A binder at this site must cover hydrophobic side chains while accommodating charges of both signs: a lysine-rich loop, aspartates on a helix and glutamates near the C-terminus. The target is a polymerase beta nucleotidyltransferase domain-containing protein from a Bacillota bacterium, and the binder is a nanobody.

Target sequence: MNIMDLIDKNKKNIIKVAKKYNIEKVKVSALTKKGKKFKDKDIKLLISFNGENTLYDLLSFKKEINDILKRNIDVSTIESIHPDLRKHINETIEIL

Starting nanobody: EVQLVESGGGLVQAGGSLRLSCVASGIDVEDYWLAWYRQPPGNERDWVATIFSRFTNYADSVKGRFTVSRDNAKNTLYLQMNSLEPEDTATYYCWDKNNEIWGQGTLVTVSS

Modelled complex:
Amino acid sequence: MNIMDLIDKNKKNIIKVAKKYNIEKVKVSALTKKGKKFKDKDIKLLISFNGENTLYDLLSFKKEINDILKRNIDVSTIESIHPDLRKHINETIEIL
Amino acid sequence: EVQLVESGGGLVQAGGSLRLSCVASGIDVEDYWLAWYRQPPGNERDWVATIFSRFTNYADSVKGRFTVSRDNAKNTLYLQMNSLEPEDTATYYCWDKNNEIWGQGTLVTVSS
């Protein structure tokens, strides 16, 4: 079962954990690997907190999500990605 | 080698419907991150819809009116466009994120 199947299967639990950490947006993004199918390691979550957060909140969310998915998915805030990529963030897949 | 060919564009009256097709070769539409974009006359390309795995996403301007889908047996991506408005007039392109390849585009003109 690939990471996208696991995200789909666990979508409700992911949303529940996101709300626990006051996260208002959860998006799925992929790192480009030209000419190849995306592997699990190419998939990452991009999140936005509602209000203030700490690095501890991010790492705790990442740990809970990875425990649910039984994988090691990268999680970053939308604010931490390159501005050029941020302009196109709405093109990504939305979980929340 | 990788090719995307759009079709189904044409002239349609406001309120009408069209279904666009994007036939792919060199990739499997089931496994790739695919999107529809559109370029209104004299403007830049705007994102319309994305499909990857069982997930879809839509630009706010088309939500509830447009549906992206695929037929894996025909290796074809579709865009069902309903309740068309003159503002939907554009050349529509399919896009393969994995290869960064565009199709040639298909023109949709919506008359009032």

All structures and effects on binding here are computed, not measured, and may be mistaken. Residues are numbered sequentially along each chain, not by an antibody scheme. Each trial changes the reference, the best nanobody so far, and is compared with it.

Trial 1 makes p.Asn99Lys in CDR3, where the asparagine hydrogen-bonds to the backbone of target Gly35. The change is predicted to be very damaging. No reliable complex emerges, perhaps because it brings a positive charge up to the lysine-rich loop.

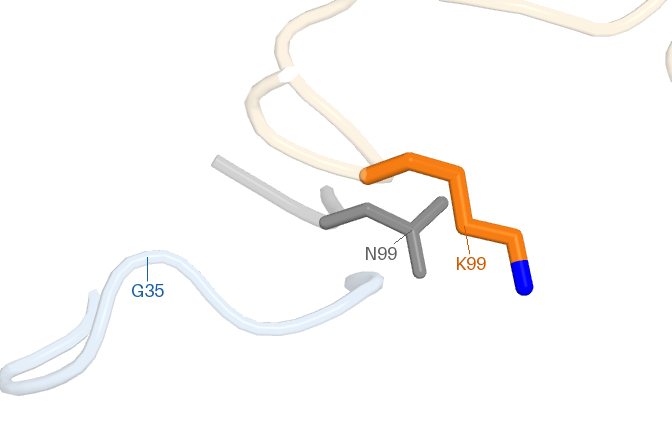
The p.Asn99Lys change beside target Gly35, with the old side chain gray, the new one orange and the target blue. Each close-up shows one of several predicted models, with close polar atoms joined by dashes; only those that persist from model to model count as bonds in the text.

In CDR1, Asp31 rests against target Lys37 and forms a salt bridge with it. Trial 2, p.Asp31Asn, is predicted to bind far worse, and the nanobody's placement becomes uncertain. Asparagine has nearly the shape of aspartate, so the missing charge is the likely cause.

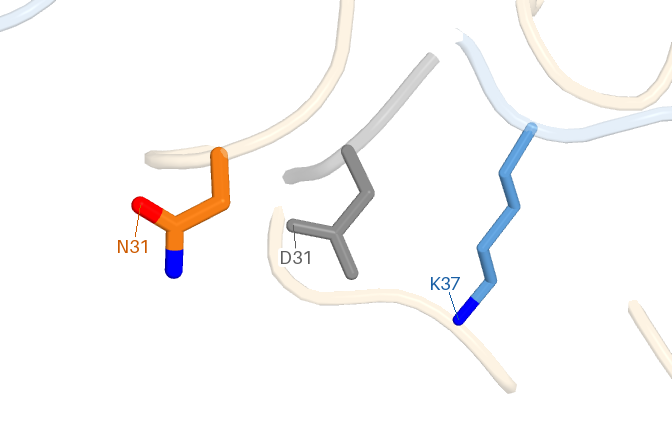
The p.Asp31Asn change with target Lys37.

Trial 3 combines p.Arg54Asn and p.Phe55Tyr in CDR2. The arginine forms salt bridges with target Asp5 and Asp8, while the phenylalanine lies against target Met4, Ile7, Asp8, Ile93 and Ile95. The calculation strongly disfavors the pair and gives no dependable structure. This trial alone cannot separate the lost charge from the added hydroxyl.

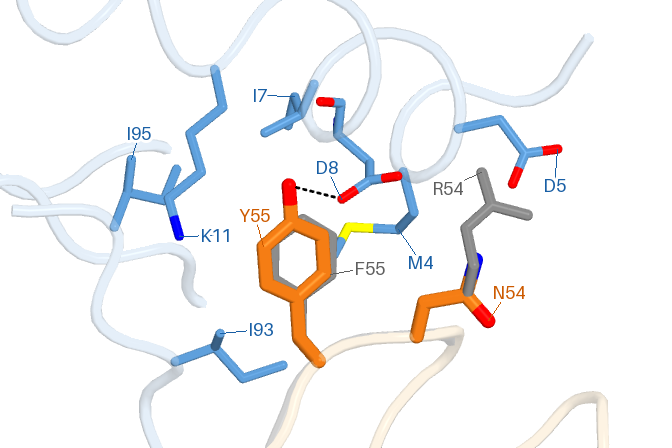
The p.Arg54Asn and p.Phe55Tyr changes among target Met4, Asp5, Ile7, Asp8, Ile93 and Ile95.

Trial 4 introduces p.Tyr32Ser in CDR1, where the ring leans on target Lys36 and Lys37. This is predicted to impair binding severely, leaving no trustworthy contacts to inspect. Serine is probably too short to replace the flat surface that a ring offers to lysine's hydrocarbon chain.

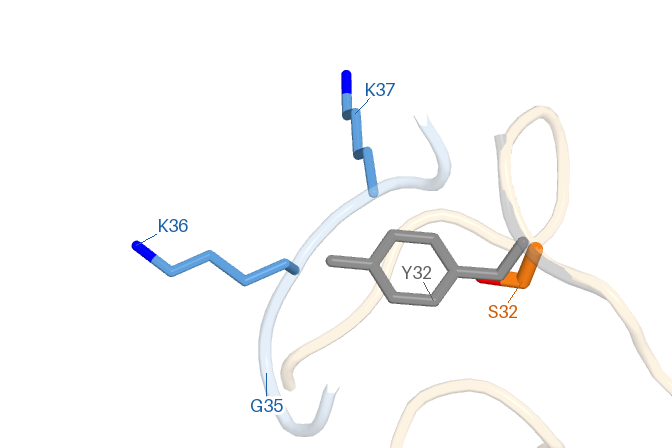
The p.Tyr32Ser change beside target Gly35, Lys36 and Lys37.

Trial 5, p.Glu100Arg, reverses the charge of a CDR3 residue that touches target Lys34 and forms a salt bridge with it. The variant is predicted to bind worse. Arginine finds a hydrogen bond to target Thr32, which probably cannot offset placing a positive charge among lysines.

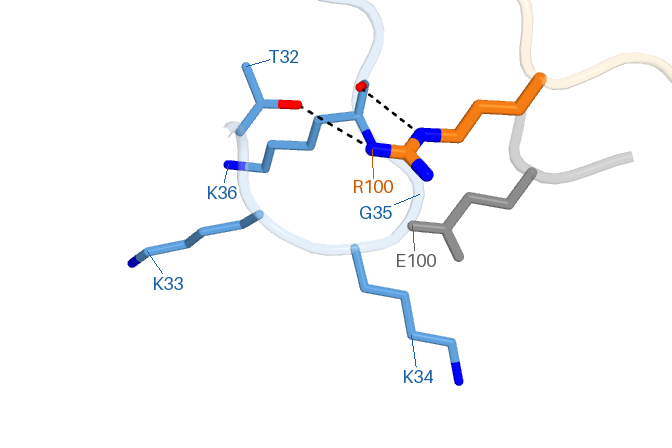
The p.Glu100Arg change along the target loop from Thr32 to Lys36.

Trial 6 makes p.Phe55Tyr alone, at the ring that meets target Met4, Ile7, Asp8, Ile93 and Ile95. It is predicted to be highly damaging, with no convincing bound arrangement. This largely hydrophobic patch may have neither room nor a partner for a hydroxyl. The change could therefore account for trial 3 without any contribution from p.Arg54Asn.

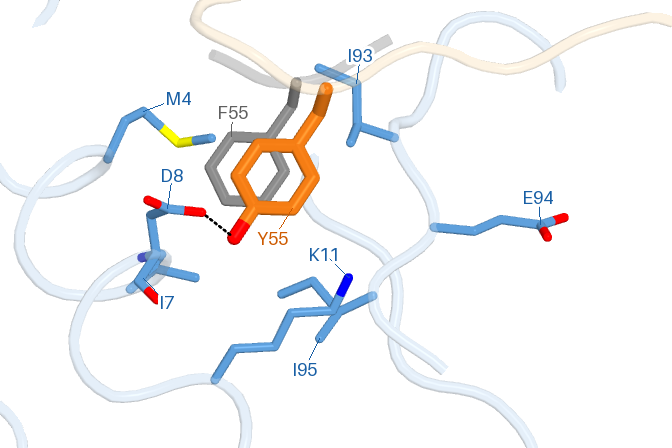
The p.Phe55Tyr change among target Met4, Ile7, Asp8, Ile93 and Ile95.

Another CDR2 ring, Phe52, contacts target Met4, Phe38, Ile43 and Ile93. Trial 7 replaces it through p.Phe52Asp, and predicted binding is far worse. The complex cannot be modelled with confidence, plausibly because burying a carboxylate among nonpolar groups strips away its water without compensation.

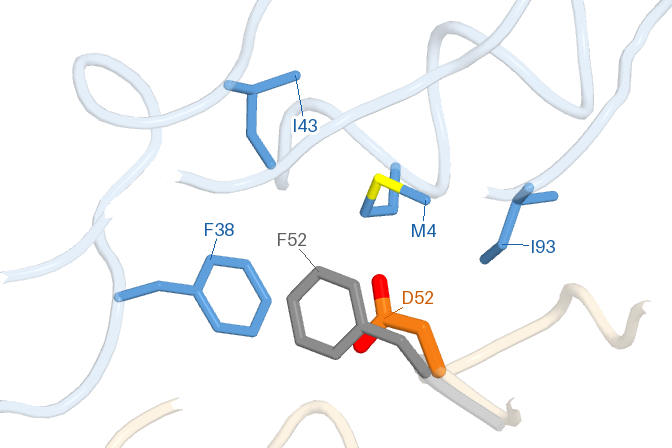
The p.Phe52Asp change with target Met4, Phe38, Ile43 and Ile93.

Trial 8, p.Phe52Leu, offers the same target cluster an aliphatic side chain in place of the ring. It too is strongly disfavored by the calculation, and no clear binding mode appears. Hydrophobicity alone seems insufficient, and the position may need an aromatic ring's reach and flat face.

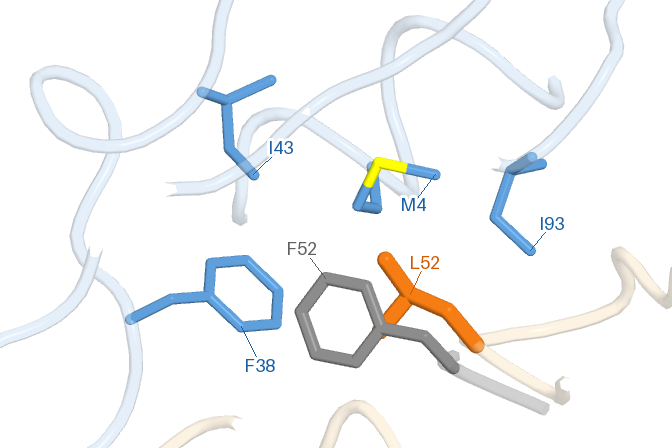
The p.Phe52Leu change with target Met4, Phe38, Ile43 and Ile93.

Trial 9 makes p.Asn57Glu in CDR2, where the asparagine hydrogen-bonds to the backbone of target Asn90 and Thr92 and touches target Glu94. The change is predicted to impair binding. The new glutamate lies against target Glu94, bringing like charges together. Binder Lys97 gains a salt bridge to target Glu91, but binder Trp47 and Thr50 lose their contacts with that residue. The longer side chain may incur repulsion with no backbone hydrogen bond to repay it.

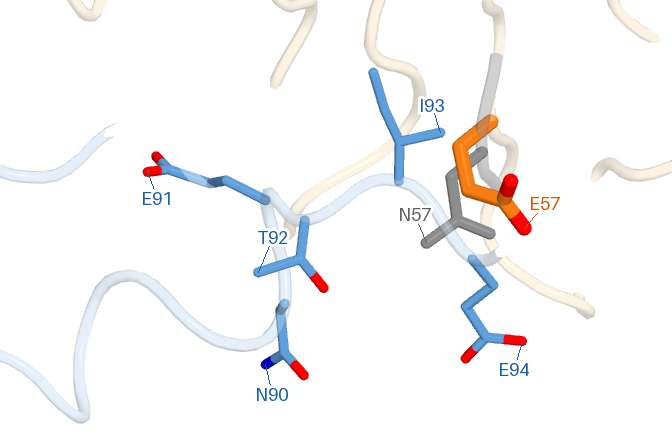
The p.Asn57Glu change along target Asn90 to Glu94.

Trial 10 pairs p.Phe52Tyr, at the ring facing target Met4, Phe38, Ile43 and Ile93, with p.Glu100Ser, at the salt bridge to target Lys34. The pair is predicted to be advantageous and becomes the reference. Tyr52 keeps the ring's contacts except target Ile43, while Ser100 has no lasting partner. Binder Trp95 now touches target Glu91, and binder Lys97 forms a salt bridge with it. Neither change can be credited alone, but the salt bridge to target Lys34 appears dispensable here.

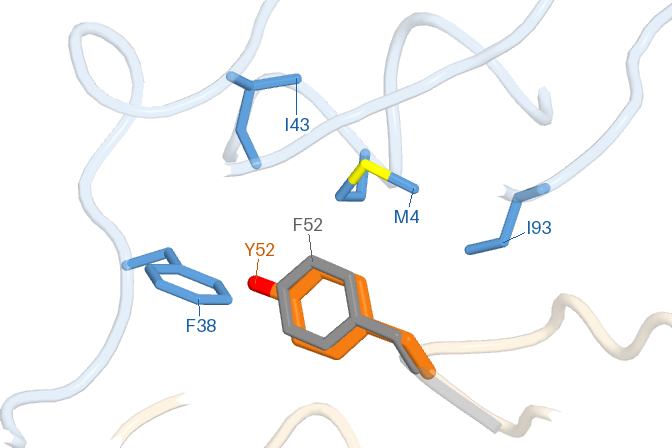
The p.Phe52Tyr change with target Met4, Phe38, Ile43 and Ile93.

Trial 11, p.Tyr52Arg, replaces the ring that now rests on target Met4, Phe38 and Ile93. The variant is predicted to bind much worse and cannot be placed reliably. Arginine is long and has a flat tip, but its charge probably suits this nonpolar cluster poorly.

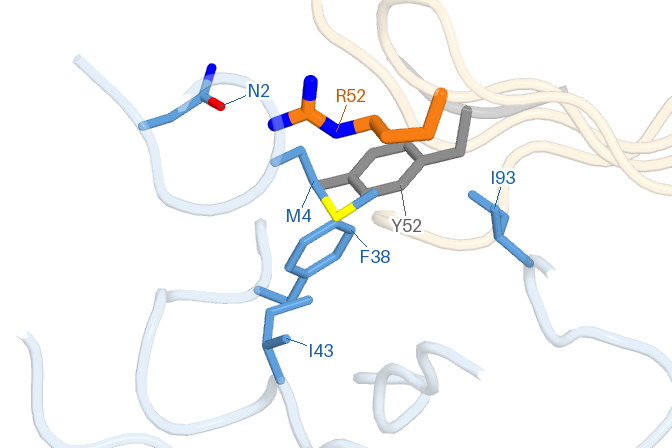
The p.Tyr52Arg change near target Asn2, Met4, Phe38, Ile43 and Ile93.

In CDR2, Thr50 hydrogen-bonds to the backbone of target Glu91. Trial 12 makes p.Thr50Ala, which the calculation disfavors. Alanine only grazes target Glu91 and Ile93. Binder Tyr37 takes over from Trp95 in packing against target Glu91, and binder Asn57 gains contact with target Glu94. These shifts apparently do not make up for threonine's hydroxyl and bulk.

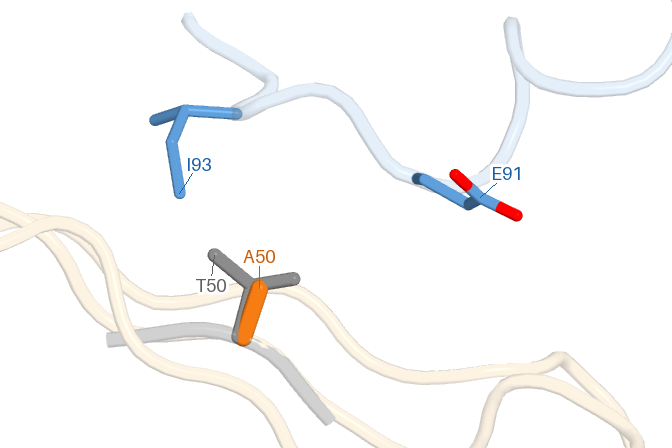
The p.Thr50Ala change beside target Glu91 and Ile93.

Trial 13, p.Tyr32Phe, removes the hydroxyl from the ring lying on target Lys36 and Lys37. It is predicted to be tolerated, with binding about unchanged, so the reference keeps tyrosine. Phenylalanine touches both lysines and target Gly35, while binder Lys97 loses contact with target Phe38. Together with the serine result, this suggests that the ring matters more than its hydroxyl.

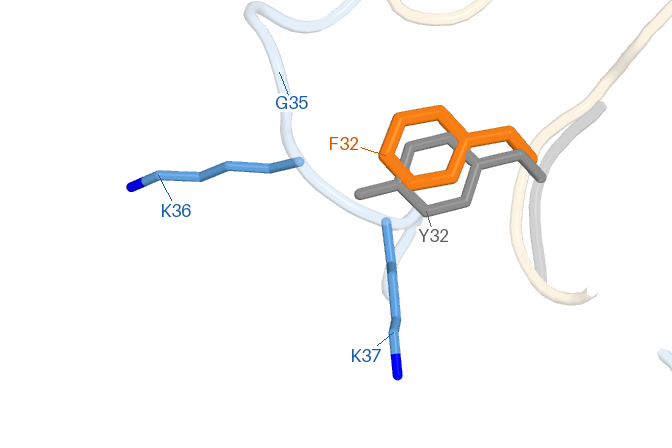
The p.Tyr32Phe change beside target Gly35, Lys36 and Lys37.

Trial 14 makes p.Asn57Asp, replacing an amide that in this reference hydrogen-bonds to the backbone of target Thr92. The change is predicted to improve binding and is carried forward. Aspartate lies against target Ile93 and Glu94 and hydrogen-bonds to the latter's backbone. Binder Trp33 gains contact with target Val28, and binder Thr50 with target Ile93, while binder Tyr37, Trp47 and Thr50 give up interactions with target Glu91. Being shorter than glutamate, aspartate may place its carboxylate where a backbone bond outweighs the nearby negative charge.

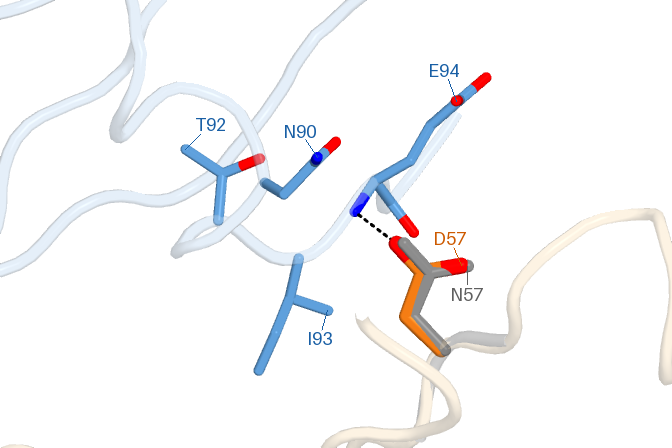
The p.Asn57Asp change with target Asn90, Thr92, Ile93 and Glu94.

Trial 15 combines p.Tyr32Glu and p.Tyr52Thr. Binder Tyr32 currently hydrogen-bonds to the backbone of target Gly35 and touches target Lys37, while binder Tyr52 meets target Met4 and Phe38. The combination is predicted to be severely damaging, and no credible complex results. Losing either ring could be responsible, and any attraction between glutamate and the lysines seems insufficient to compensate.

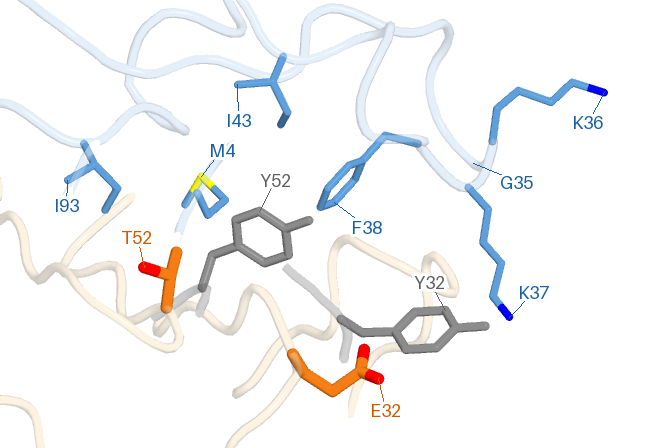
The p.Tyr32Glu and p.Tyr52Thr changes with target Met4, Gly35 to Phe38, Ile43 and Ile93.

Trial 16, p.Ser53Ile, enlarges a CDR2 residue that touches target Met4. The variant is predicted to bind worse. Isoleucine still touches that methionine, but binder Trp33 loses contact with target Val28. The branched side chain might shift the loop, though the contacts offer no clear explanation.

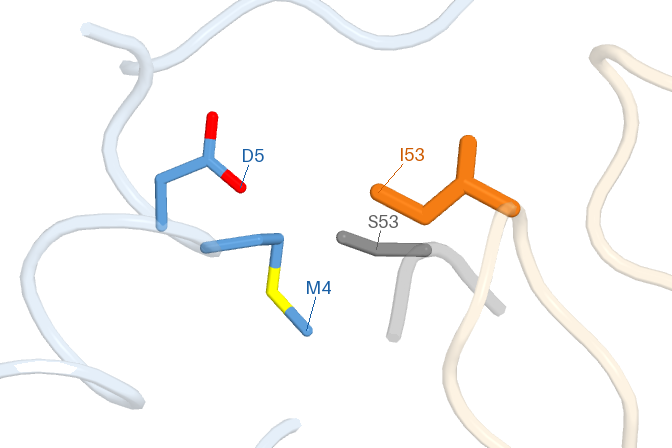
The p.Ser53Ile change beside target Met4 and Asp5.

Trial 17 makes p.Tyr52Gly, removing the side chain that covers target Met4 and Phe38. The calculation disfavors it heavily and leaves the bound geometry unresolved. Glycine probably opens a gap over the hydrophobic cluster and may also loosen CDR2.

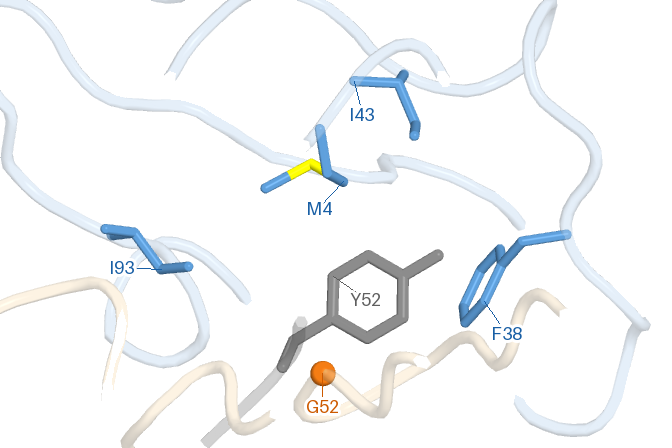
The p.Tyr52Gly change with target Met4, Phe38, Ile43 and Ile93.

In the reference, Arg54 lies against target Asp8 and forms a salt bridge with it. Trial 18, p.Arg54Ser, is predicted to bind better and becomes the new reference. Serine hydrogen-bonds to the same aspartate. A short polar group may serve it at less cost than a long, flexible arginine that must be immobilized and partly dehydrated.

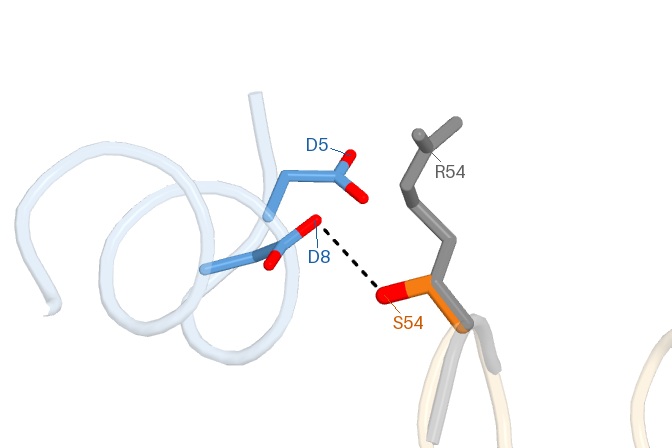
The p.Arg54Ser change beside target Asp5 and Asp8.

Trial 19, p.Asp57Asn, restores the starting residue. The aspartate it replaces touches target Ile93 and Glu94, bonding to the glutamate's backbone while sitting near its charge. The reversal is predicted to impair binding greatly, so aspartate stays. Asparagine still touches target Glu94 but bonds to the backbone of target Thr92. Binder Thr50 leaves target Ile93 for the backbone of target Glu91, while binder Trp47 and Tyr52 regain target Glu91 and Ile93, respectively. The arrangement around aspartate seems worth more than relief from charge repulsion.

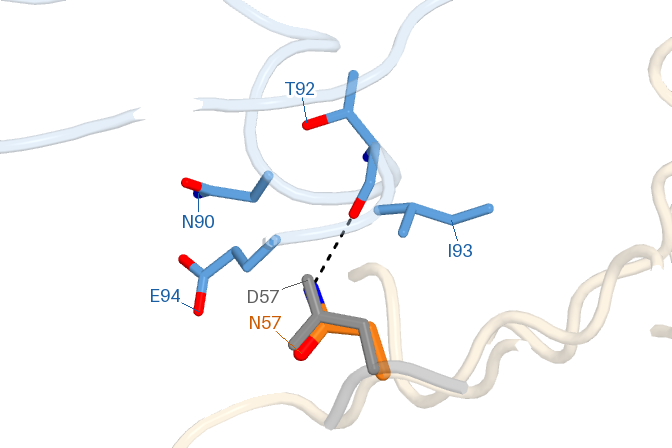
The p.Asp57Asn change with target Asn90, Thr92, Ile93 and Glu94.

The best design overall carries p.Phe52Tyr, p.Arg54Ser, p.Asn57Asp and p.Glu100Ser. It is predicted to bind far better than the starting nanobody, and its interface is modelled with confidence.

Final nanobody: EVQLVESGGGLVQAGGSLRLSCVASGIDVEDYWLAWYRQPPGNERDWVATIYSSFTDYADSVKGRFTVSRDNAKNTLYLQMNSLEPEDTATYYCWDKNNSIWGQGTLVTVSS

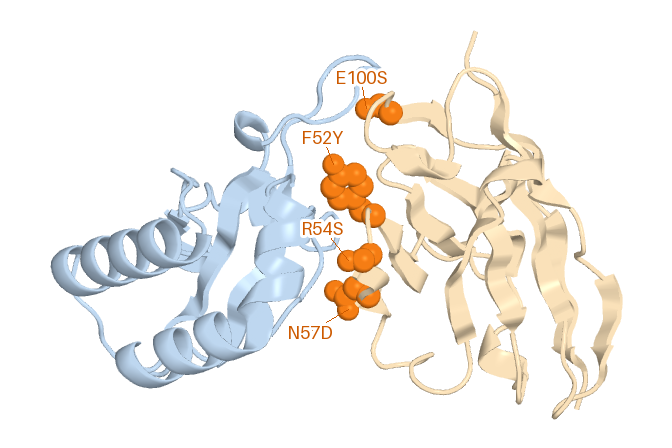
The final complex, with the target pale blue, the binder pale orange and side chains that differ from the start as orange spheres.

Against this target, the predictions favor an aromatic core. Binder position 52 needs tyrosine or phenylalanine over target Met4 and Phe38, and position 55 prefers phenylalanine against target Met4, Ile7, Ile93 and Ile95. Binder Trp33, Lys97 and Asn98 also contact target Phe38 and engage nearby segments, though no trial tests them. At the lysine-rich loop, the favored binder residues are a negatively charged Asp31 and an aromatic ring at 32, both meeting target Lys37.

Around that core, the predictions favor short polar side chains on the binder: threonine at 50, serine at 53, serine at 54 to bond with target Asp8, and aspartate at 57 to bond with the backbone of target Glu94. Serine at 100 is supported only in combination with Tyr52. The changes to avoid, by these calculations, are adding positive charge at 99 or 100, neutralizing 31, removing the ring at 32 or 52, adding a hydroxyl at 55, trimming 50 to alanine, enlarging 53 to isoleucine, and lengthening or neutralizing the aspartate at 57.